# Antibody Mutations at the Surface of RteC

The target was RteC from Bacteroides, possibly a single domain of it, and the binder was an antibody Fv with a heavy chain (HC) and a light chain (LC). All structures and binding effects here are model predictions, and experiments might show otherwise.

Target sequence: MNNTIIIAQRAYDCTSVSVNNISRACKEIQEFFLHCNNITELCNSMDTPTICNVLSLLLAGNLSLVKDLSLGKRTELEDAFQILLSDILLNAKKCGIMAQRIGEMTARAKK

Starting design: VH: QVQLVESGAEVKKPGSSVKVSCKASGGSLNLHYVSWVRQAPGRGLEWMGRFLPIKGTGNYAQNFPGRVTITADKSTSTVYMELRSLTSDDTAVYYCARIPRGVGFDVWGQGTMVTVSS VL: AIRMTQSPSTLSASVGDRVTITCRASQTIGRYLAWYQQKPGKAPKLLIYDADSLQSGVPSRFSGSGSGTEFTLTISSLQPDDFATYYCQQLDESGLITFGQGTRLEIK

The two are predicted to dock like this:
Amino acid sequence: MNNTIIIAQRAYDCTSVSVNNISRACKEIQEFFLHCNNITELCNSMDTPTICNVLSLLLAGNLSLVKDLSLGKRTELEDAFQILLSDILLNAKKCGIMAQRIGEMTARAKK
Amino acid sequence: QVQLVESGAEVKKPGSSVKVSCKASGGSLNLHYVSWVRQAPGRGLEWMGRFLPIKGTGNYAQNFPGRVTITADKSTSTVYMELRSLTSDDTAVYYCARIPRGVGFDVWGQGTMVTVSS
Amino acid sequence: AIRMTQSPSTLSASVGDRVTITCRASQTIGRYLAWYQQKPGKAPKLLIYDADSLQSGVPSRFSGSGSGTEFTLTISSLQPDDFATYYCQQLDESGLITFGQGTRLEIK
Repeated sequence: MNNTIIIAQRAYDCTSVSVNNISRACKEIQEFFLHCNNITELCNSMDTPTICNVLSLLLAGNLSLVKDLSLGKRTELEDAFQILLSDILLNAKKCGIMAQRIGEMTARAKK
Repeated sequence: QVQLVESGAEVKKPGSSVKVSCKASGGSLNLHYVSWVRQAPGRGLEWMGRFLPIKGTGNYAQNFPGRVTITADKSTSTVYMELRSLTSDDTAVYYCARIPRGVGFDVWGQGTMVTVSS
Repeated sequence: AIRMTQSPSTLSASVGDRVTITCRASQTIGRYLAWYQQKPGKAPKLLIYDADSLQSGVPSRFSGSGSGTEFTLTISSLQPDDFATYYCQQLDESGLITFGQGTRLEIK
């Protein structure tokens, strides 16, 4: 089914978040990773404006959505953050599996 | 359960600088913005700037151009505010405060009175 | 820079009254607004964050509402402990913070 999040009665399509957008969002919050053990703890360590910035970076690659996202309730923003990050982590694992398989194929071809 | 304890009251002459400390007990300040807010006697609250120790970055109010520096020592969970080129208009109580979650300062220091007089 | 205008500047009321304090932003700030109570000689105390979320330990007679540019703090049944000065505070998208000028709530 479509990955759609609702914030302040607006729908955002998060079916496919680009690698560049993921990189920008990670740069915003990478310092927190050493102090958090899971997505829930990471989310709870951040203030509401930081969550809005991260969501805008993930969805649009920039801060253009922040004005609209800032109309969302904290609970809506937290839920969207956890859903979106969980999806990104799952997709990153799939990409890592694919890269490993391509490497194995390349190694066999050289033999 | 986190408490913020500020350094003691200071009396300063015009033209000098002051450095106020804000130390956390019962927790850490490293993952949260720490702001400095001042209040002149009988006046309202005036935000001066904020700093996020874990990133080493912050923002400053535009009405203190080049006069305010906020720094942190992550190992001691202490944040410092230095205000330079003091005038009598800088006589105020200086508070540190943190934002852990929402837009709002949930924990405040007790305040540091800084008096600037000849 | 975003200006915050509180009204009224002074409000006289009796115990048991319902009171409302308003805060207007010069530009939209979404829900990036907090409300504080301050008593003489004390640091401010957070009441409401993110426009309408009640801070832990704050009595339920306090509530916040609004988004965008207009916000209200409501005390549903005024108690003796509620006579104080109230401030709103915003955060803009550039990370700058401003406070409203304050509303002094006094005994009628």

Numbering is sequential along each chain, and residues without HC or LC belong to the target.

The starting Fv lay across a mostly helical surface. HC Leu31, Ile54 and Lys55 met the helix bearing Glu28, Glu31, Phe32 and His35. CDR-H3 reached Thr48, Pro49, Arg74 and Glu78, while the LC covered Thr48, Pro49, Cys52 and residues from Lys67 to Lys73. Each round mutated the best design so far, called the parent.

## Round 1

LC D50G removed an aspartate in CDR-L2 that packed against Thr48 and hydrogen-bonded to it. The mutation was predicted to be deleterious. Glycine made no lasting contact, and HC Arg101 lost its backbone hydrogen bonds to Thr48 and Arg74. Thr48 probably benefits from a short polar partner here.

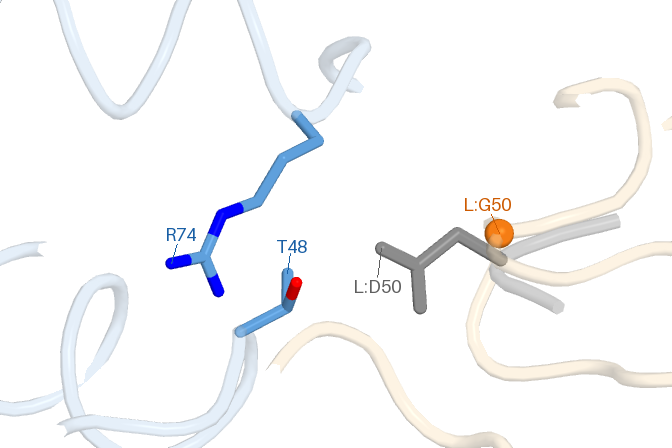
LC D50G near Thr48 and Arg74, with the old side chain gray, the new one orange and target residues blue. Throughout, dashed lines are the polar contacts of just the one model drawn; the text goes by what most predictions agree on, which may be fewer bonds.

## Round 2

HC G102Y replaced a CDR-H3 glycine grazing Asp47, Thr48 and Arg74. LC R31Q replaced a CDR-L1 arginine that hydrogen-bonded to the backbone of Ser70 and Leu71 and packed on Leu71 and Lys73. The pair underperformed badly in silico. No reliable binding pose emerged, so neither mutation could be singled out.

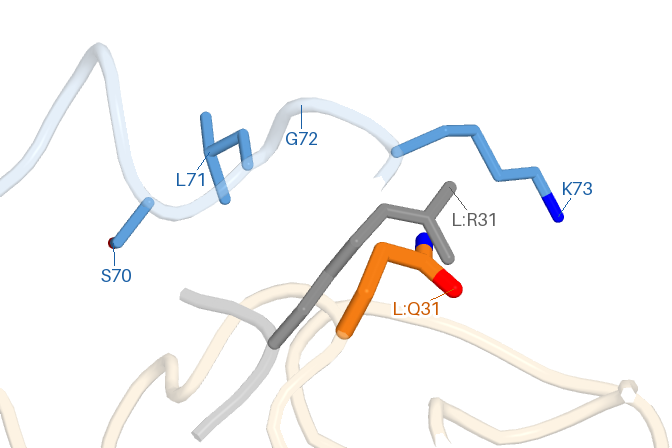
LC R31Q with Ser70, Leu71, Gly72 and Lys73.

## Round 3

HC I99K, HC R101W and LC D50E came together. HC Ile99 had brushed Asp47, HC Arg101 had formed a salt bridge with Glu78 and backbone bonds to Thr48 and Arg74, and LC Asp50 had held Thr48. A much weaker binder was expected. Its placement was uncertain, though tryptophan could not have kept the salt bridge.

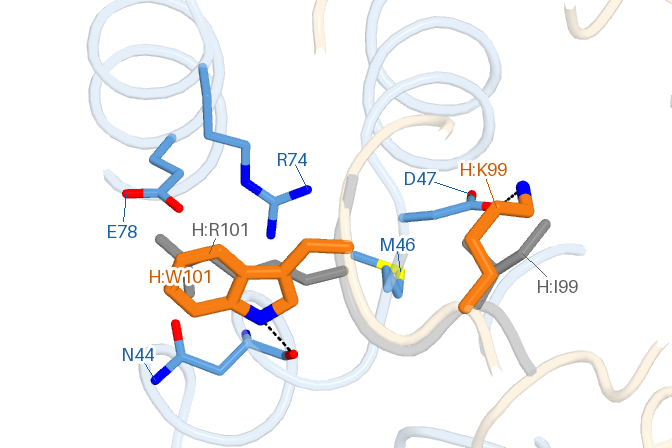
HC R101W and I99K with Asn44, Met46, Asp47, Arg74 and Glu78.

## Round 4

LC L91I changed a CDR-L3 leucine resting on Pro49. It outperformed the parent in silico and was carried forward. Isoleucine, branching closer to the backbone, only skimmed Pro49. LC Glu93 gained packing on Val66, while HC Arg101 lost both backbone bonds. These contacts do not readily explain the gain.

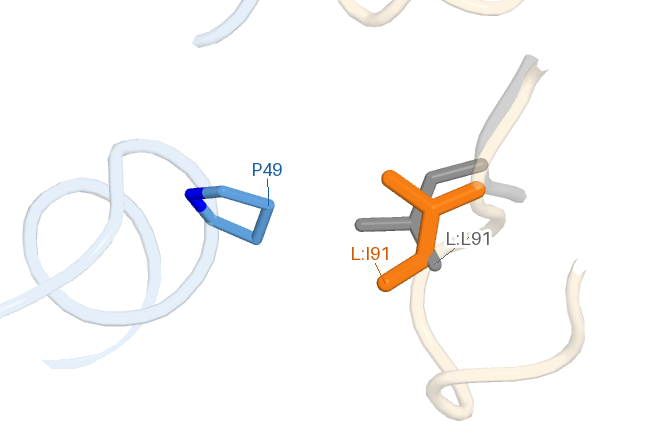
LC L91I beside Pro49.

## Round 5

HC G102V, LC G30A and LC Y32F altered a glycine near Asp47, Thr48, Pro49 and Arg74, another near Ser70 and Leu71, and a tyrosine packed on Pro49, Cys52 and Ser70. The set was predicted to be strongly deleterious. Without a dependable pose, added bulk at the glycines could not be separated from loss of the tyrosine hydroxyl.

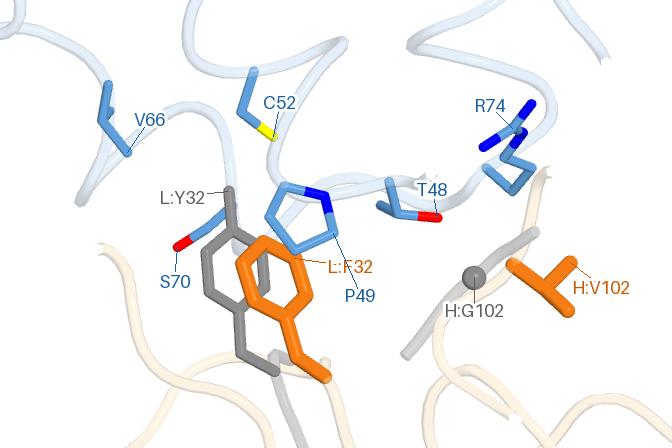
LC Y32F and HC G102V with Thr48, Pro49, Cys52, Val66, Ser70 and Arg74.

## Round 6

HC G102L put leucine at the same CDR-H3 glycine, and LC T28D replaced a threonine lying against Lys67. The design fell far below the parent in silico. Aspartate might seem a natural partner for Lys67, but the complex was too uncertain to show any pairing.

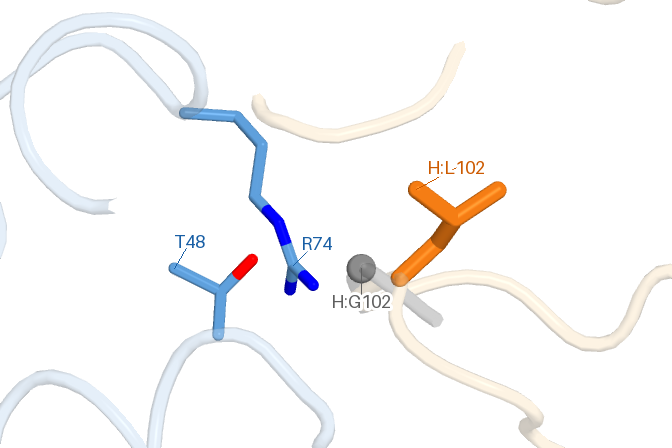
HC G102L near Thr48 and Arg74.

## Round 7

LC G30N and LC Y32N placed asparagines at the glycine beside Ser70 and Leu71 and at the tyrosine covering Pro49, Cys52 and Ser70. Binding was expected to be far weaker. No convincing pose was found; a small amide is plausibly a poor substitute for a ring on that largely nonpolar patch.

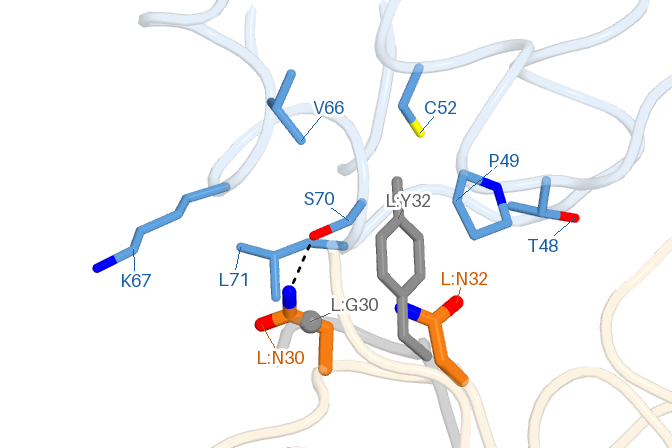
LC Y32N and G30N with Thr48, Pro49, Cys52, Val66, Lys67, Ser70 and Leu71.

## Round 8

HC G102L returned, at the glycine by Thr48 and Arg74, with LC T28G removing the threonine on Lys67. This pair underperformed by a wide margin in silico. The leucine packed on Arg74 and HC Arg101 regained its backbone bonds, but LC Gly28 made no steady contact and LC Asp50 lost its hydrogen bond to Thr48. Bulk at HC 102 may disturb the fit around Thr48, although it was not tested alone.

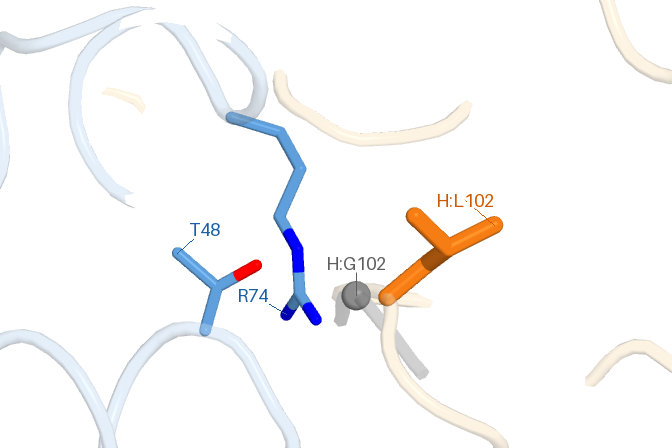
HC G102L alongside Thr48 and Arg74.

## Round 9

The mutations were HC H32N, HC I54T and LC Q27A. The histidine had grazed Ser45, the isoleucine had packed on Glu31 and His35, and the glutamine had no steady partner. A weaker binder was expected. HC Asn32 lost touch with the target, HC Thr54 reached only Glu31, and HC Lys55 lost its salt bridge to Glu31. Reduced coverage of this helix was a likely cause.

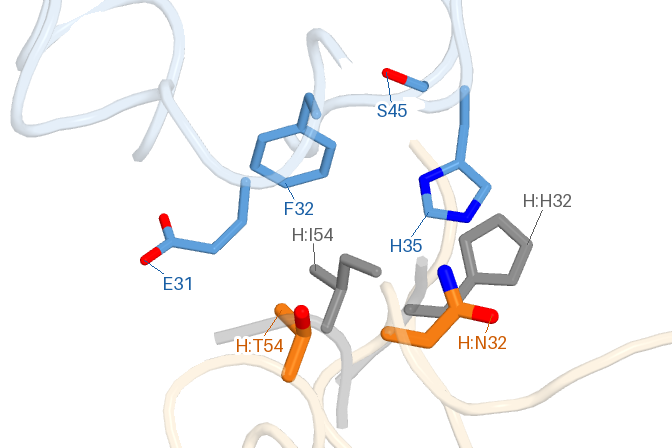
HC I54T and H32N with Glu31, Phe32, His35 and Ser45.

## Round 10

HC R101K exchanged the arginine that bridged to Glu78 while sitting near the like charge of Arg74. The mutation was predicted to be neutral, and the parent stayed. Lysine kept the bridge and the nearby repulsion, packed on Arg74 and restored both backbone bonds. Either cation apparently served.

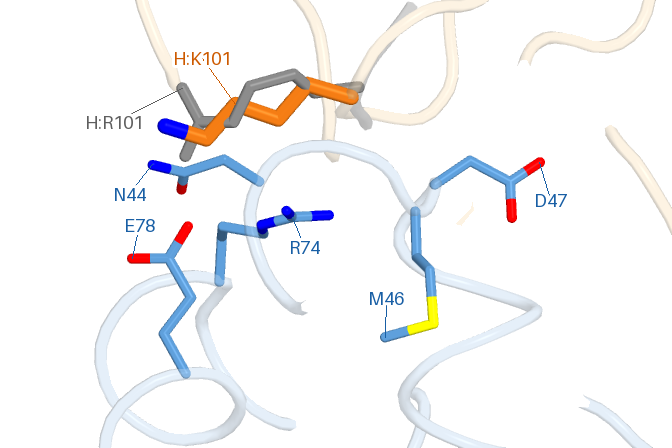
HC R101K with Asn44, Met46, Asp47, Arg74 and Glu78.

## Round 11

HC P100N replaced a proline lightly touching Asn44 through Asp47. LC E93Y replaced a glutamate that packed on Val66 and formed a salt bridge with Lys67. The pair was predicted to be beneficial and became the parent. The tyrosine lay across Val66, Lys67 and Ser70 and hydrogen-bonded to Ser70, the asparagine only brushed Asp47, and HC Arg101 recovered its backbone bonds. Broad aromatic packing may have outweighed the lost ion pair, but neither mutation was isolated.

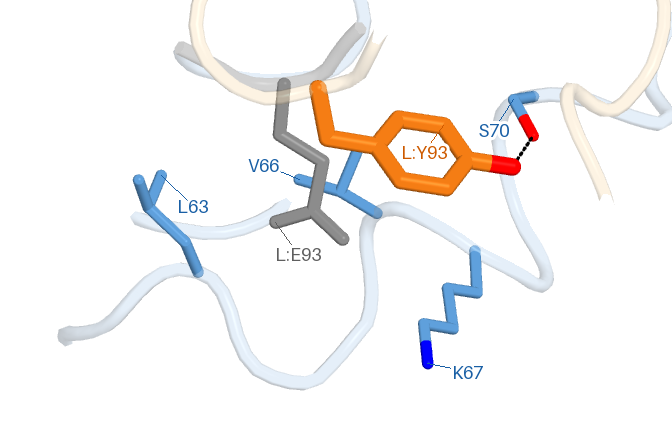
LC E93Y with Leu63, Val66, Lys67 and Ser70.

## Round 12

HC R101I replaced an arginine now packed on Asn44, with backbone bonds to Thr48 and Arg74, while LC G30A enlarged the glycine by Ser70 and Leu71. In silico, the design underperformed severely. Isoleucine kept those bonds and packed on Asn44 and Arg74. Alanine pressed on Ser70 and Leu71, while LC Arg31 lost its hydrogen bonds to both and LC Tyr93 its packing on Ser70. The methyl may have crowded CDR-L1, though the lost charge could also matter.

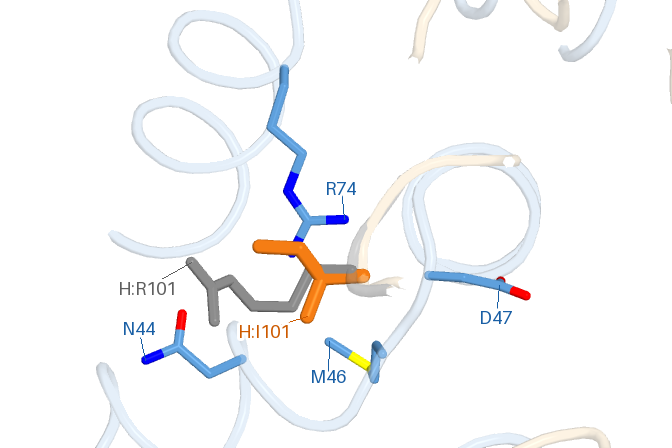
HC R101I with Asn44, Met46, Asp47 and Arg74.

## Round 13

HC L31H changed the leucine on Phe32 and His35, and LC R31Y changed the arginine bonded to Ser70 and Leu71. The combination was predicted to be highly deleterious. Histidine found the backbone of His35 and Ser45 and packed on Cys36 and Glu41. Tyrosine kept the packing on Leu71 and Lys73 but neither hydrogen bond. Contacts with Thr48 and Lys67 also thinned, suggesting a shifted fit.

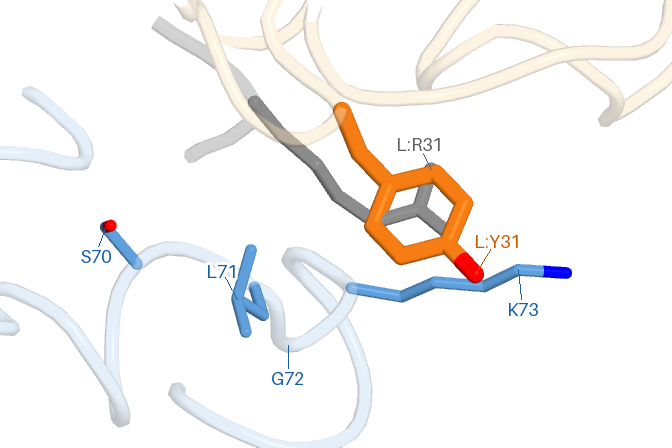
LC R31Y with Ser70, Leu71, Gly72 and Lys73.

## Round 14

LC R31Y alone replaced that same hydrogen-bonding arginine. It was expected to give a much weaker binder. Again the ring packed on Leu71 and Lys73 without the hydrogen bonds, and LC Asp50 lost its packing on Thr48. This mutation therefore sufficed for a large loss, probably because arginine's long hydrogen-bond donor suits the backbone at this helix end.

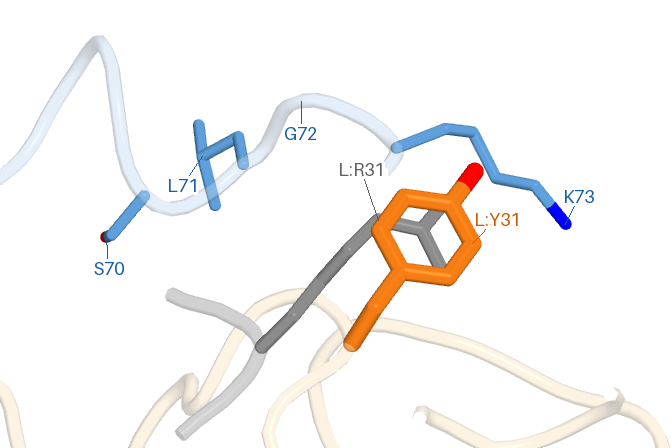
LC R31Y beside Ser70, Leu71, Gly72 and Lys73.

## Round 15

HC V34I, I99S and R101K changed a valine with no steady target contact, an isoleucine packed on Asp47, and the arginine near Asn44, Thr48 and Arg74. The trio outperformed the parent in silico and was kept. HC Ile34 and Ser99 made no lasting contacts. The lysine retained the backbone bonds, packed on Arg74 and made a Glu78 salt bridge that the parent lacked. That may have helped, but HC R101K had been neutral in an earlier parent, so the credit remained unassigned.

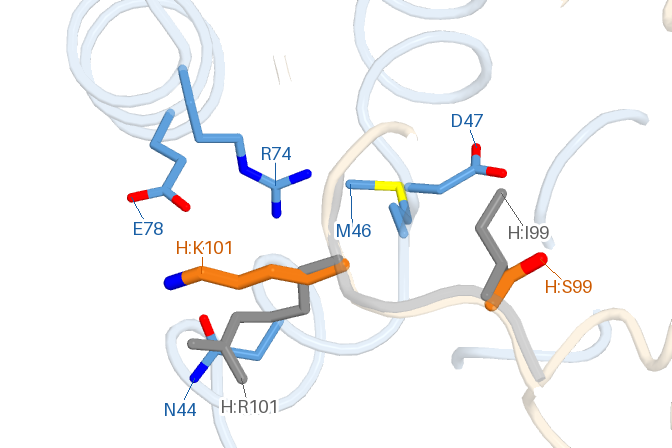
HC R101K and I99S with Asn44, Met46, Asp47, Arg74 and Glu78.

## Round 16

HC L52S, LC R31T and LC Y32R replaced a leucine grazing Phe32, the arginine bonded to Ser70 and Leu71, and the tyrosine on Thr48, Pro49, Cys52 and Ser70. Far weaker binding was expected. The serine lost contact, the threonine merely brushed Gly72 and Lys73, and the new arginine hydrogen-bonded to Ser70 but left Pro49 and Cys52. HC Val103 also left Pro49. New HC salt bridges to Asp47 and Glu28 apparently could not compensate.

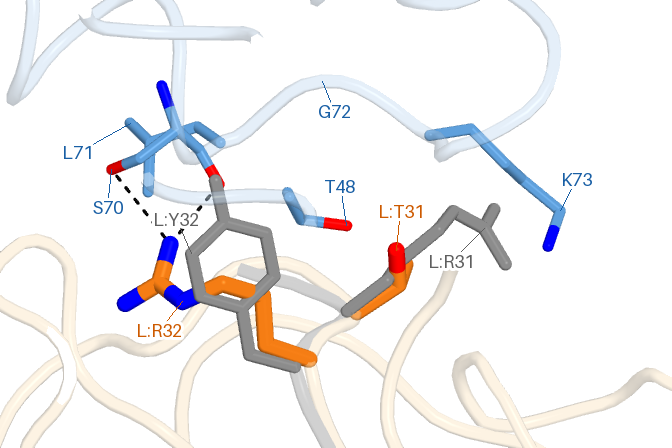
LC Y32R and R31T with Thr48, Ser70, Leu71, Gly72 and Lys73, the old binder laid onto the new pose.

## Round 17

HC G102V, HC V103I and LC Y93K altered the glycine by Thr48, the valine on Pro49, and the tyrosine spanning Val66, Lys67 and Ser70. The set underperformed sharply in silico. Isoleucine still packed on Pro49, but valine only grazed Thr48, and lysine only Asn53 and Val66. LC Arg31 and Asp50 lost hydrogen bonds to Leu71 and Thr48. Losing the ring and crowding CDR-H3 were both plausible causes.

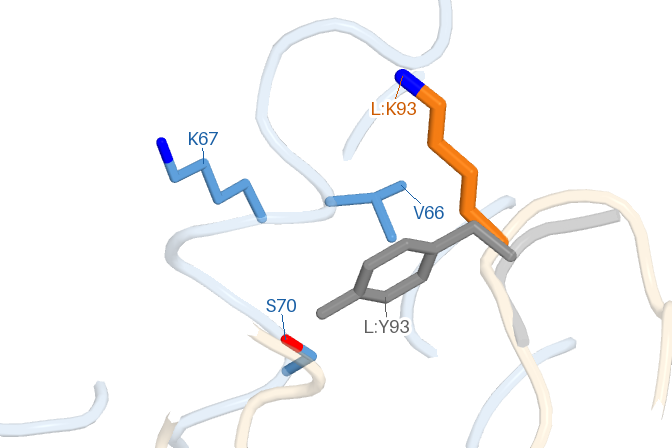
LC Y93K with Val66, Lys67 and Ser70.

## Round 18

LC T28L replaced a threonine that by now only skimmed Lys67. The change was predicted to be neutral and was not kept. Leucine made no steady contact, consistent with a peripheral position.

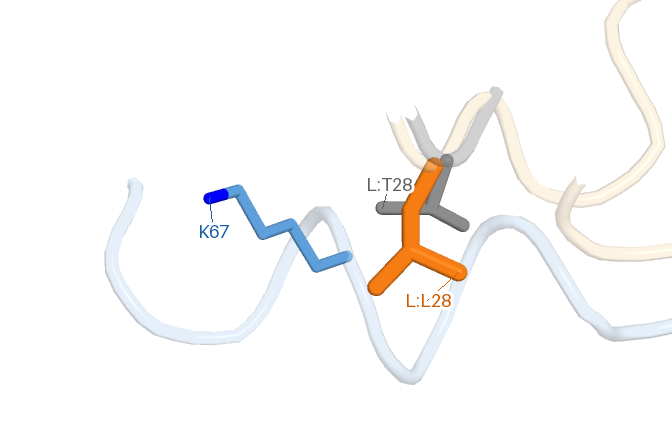
LC T28L near Lys67.

## The resulting design

The best design came from round 15, carrying HC V34I, I99S, P100N and R101K with LC L91I and E93Y. It was expected to be a much stronger binder than the start, and its interface was modelled with confidence.

Final design: VH: QVQLVESGAEVKKPGSSVKVSCKASGGSLNLHYISWVRQAPGRGLEWMGRFLPIKGTGNYAQNFPGRVTITADKSTSTVYMELRSLTSDDTAVYYCARSNKGVGFDVWGQGTMVTVSS VL: AIRMTQSPSTLSASVGDRVTITCRASQTIGRYLAWYQQKPGKAPKLLIYDADSLQSGVPSRFSGSGSGTEFTLTISSLQPDDFATYYCQQIDYSGLITFGQGTRLEIK

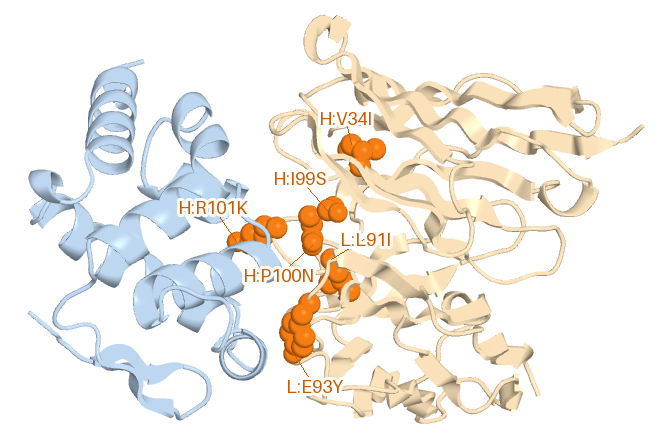
The whole final complex, with the target pale blue, the binder pale orange and side chains that differ from the start as orange spheres.

## What RteC wants from a binder

The predictions favored arginine at LC 31 for the backbone of Ser70 and Leu71, a short polar aspartate at LC 50 for Thr48, and isoleucine over leucine at LC 91. With less direct evidence, they favored tyrosines at LC 32 and LC 93, covering Pro49 and Cys52 and the helix from Val66 to Ser70.

The favored heavy chain placed a cation at HC 101 near Glu78 and valine at HC 103 on Pro49. It also kept hydrophobic HC Leu31 and Ile54 around Phe32 and His35, with HC Lys55 paired to Glu31.

The predictions argued against replacing LC Arg31, stripping LC Asp50 or giving up either tyrosine. Enlarging HC Gly102 or LC Gly30 also looked best avoided: every such design fared far worse in silico, although each carried other mutations too.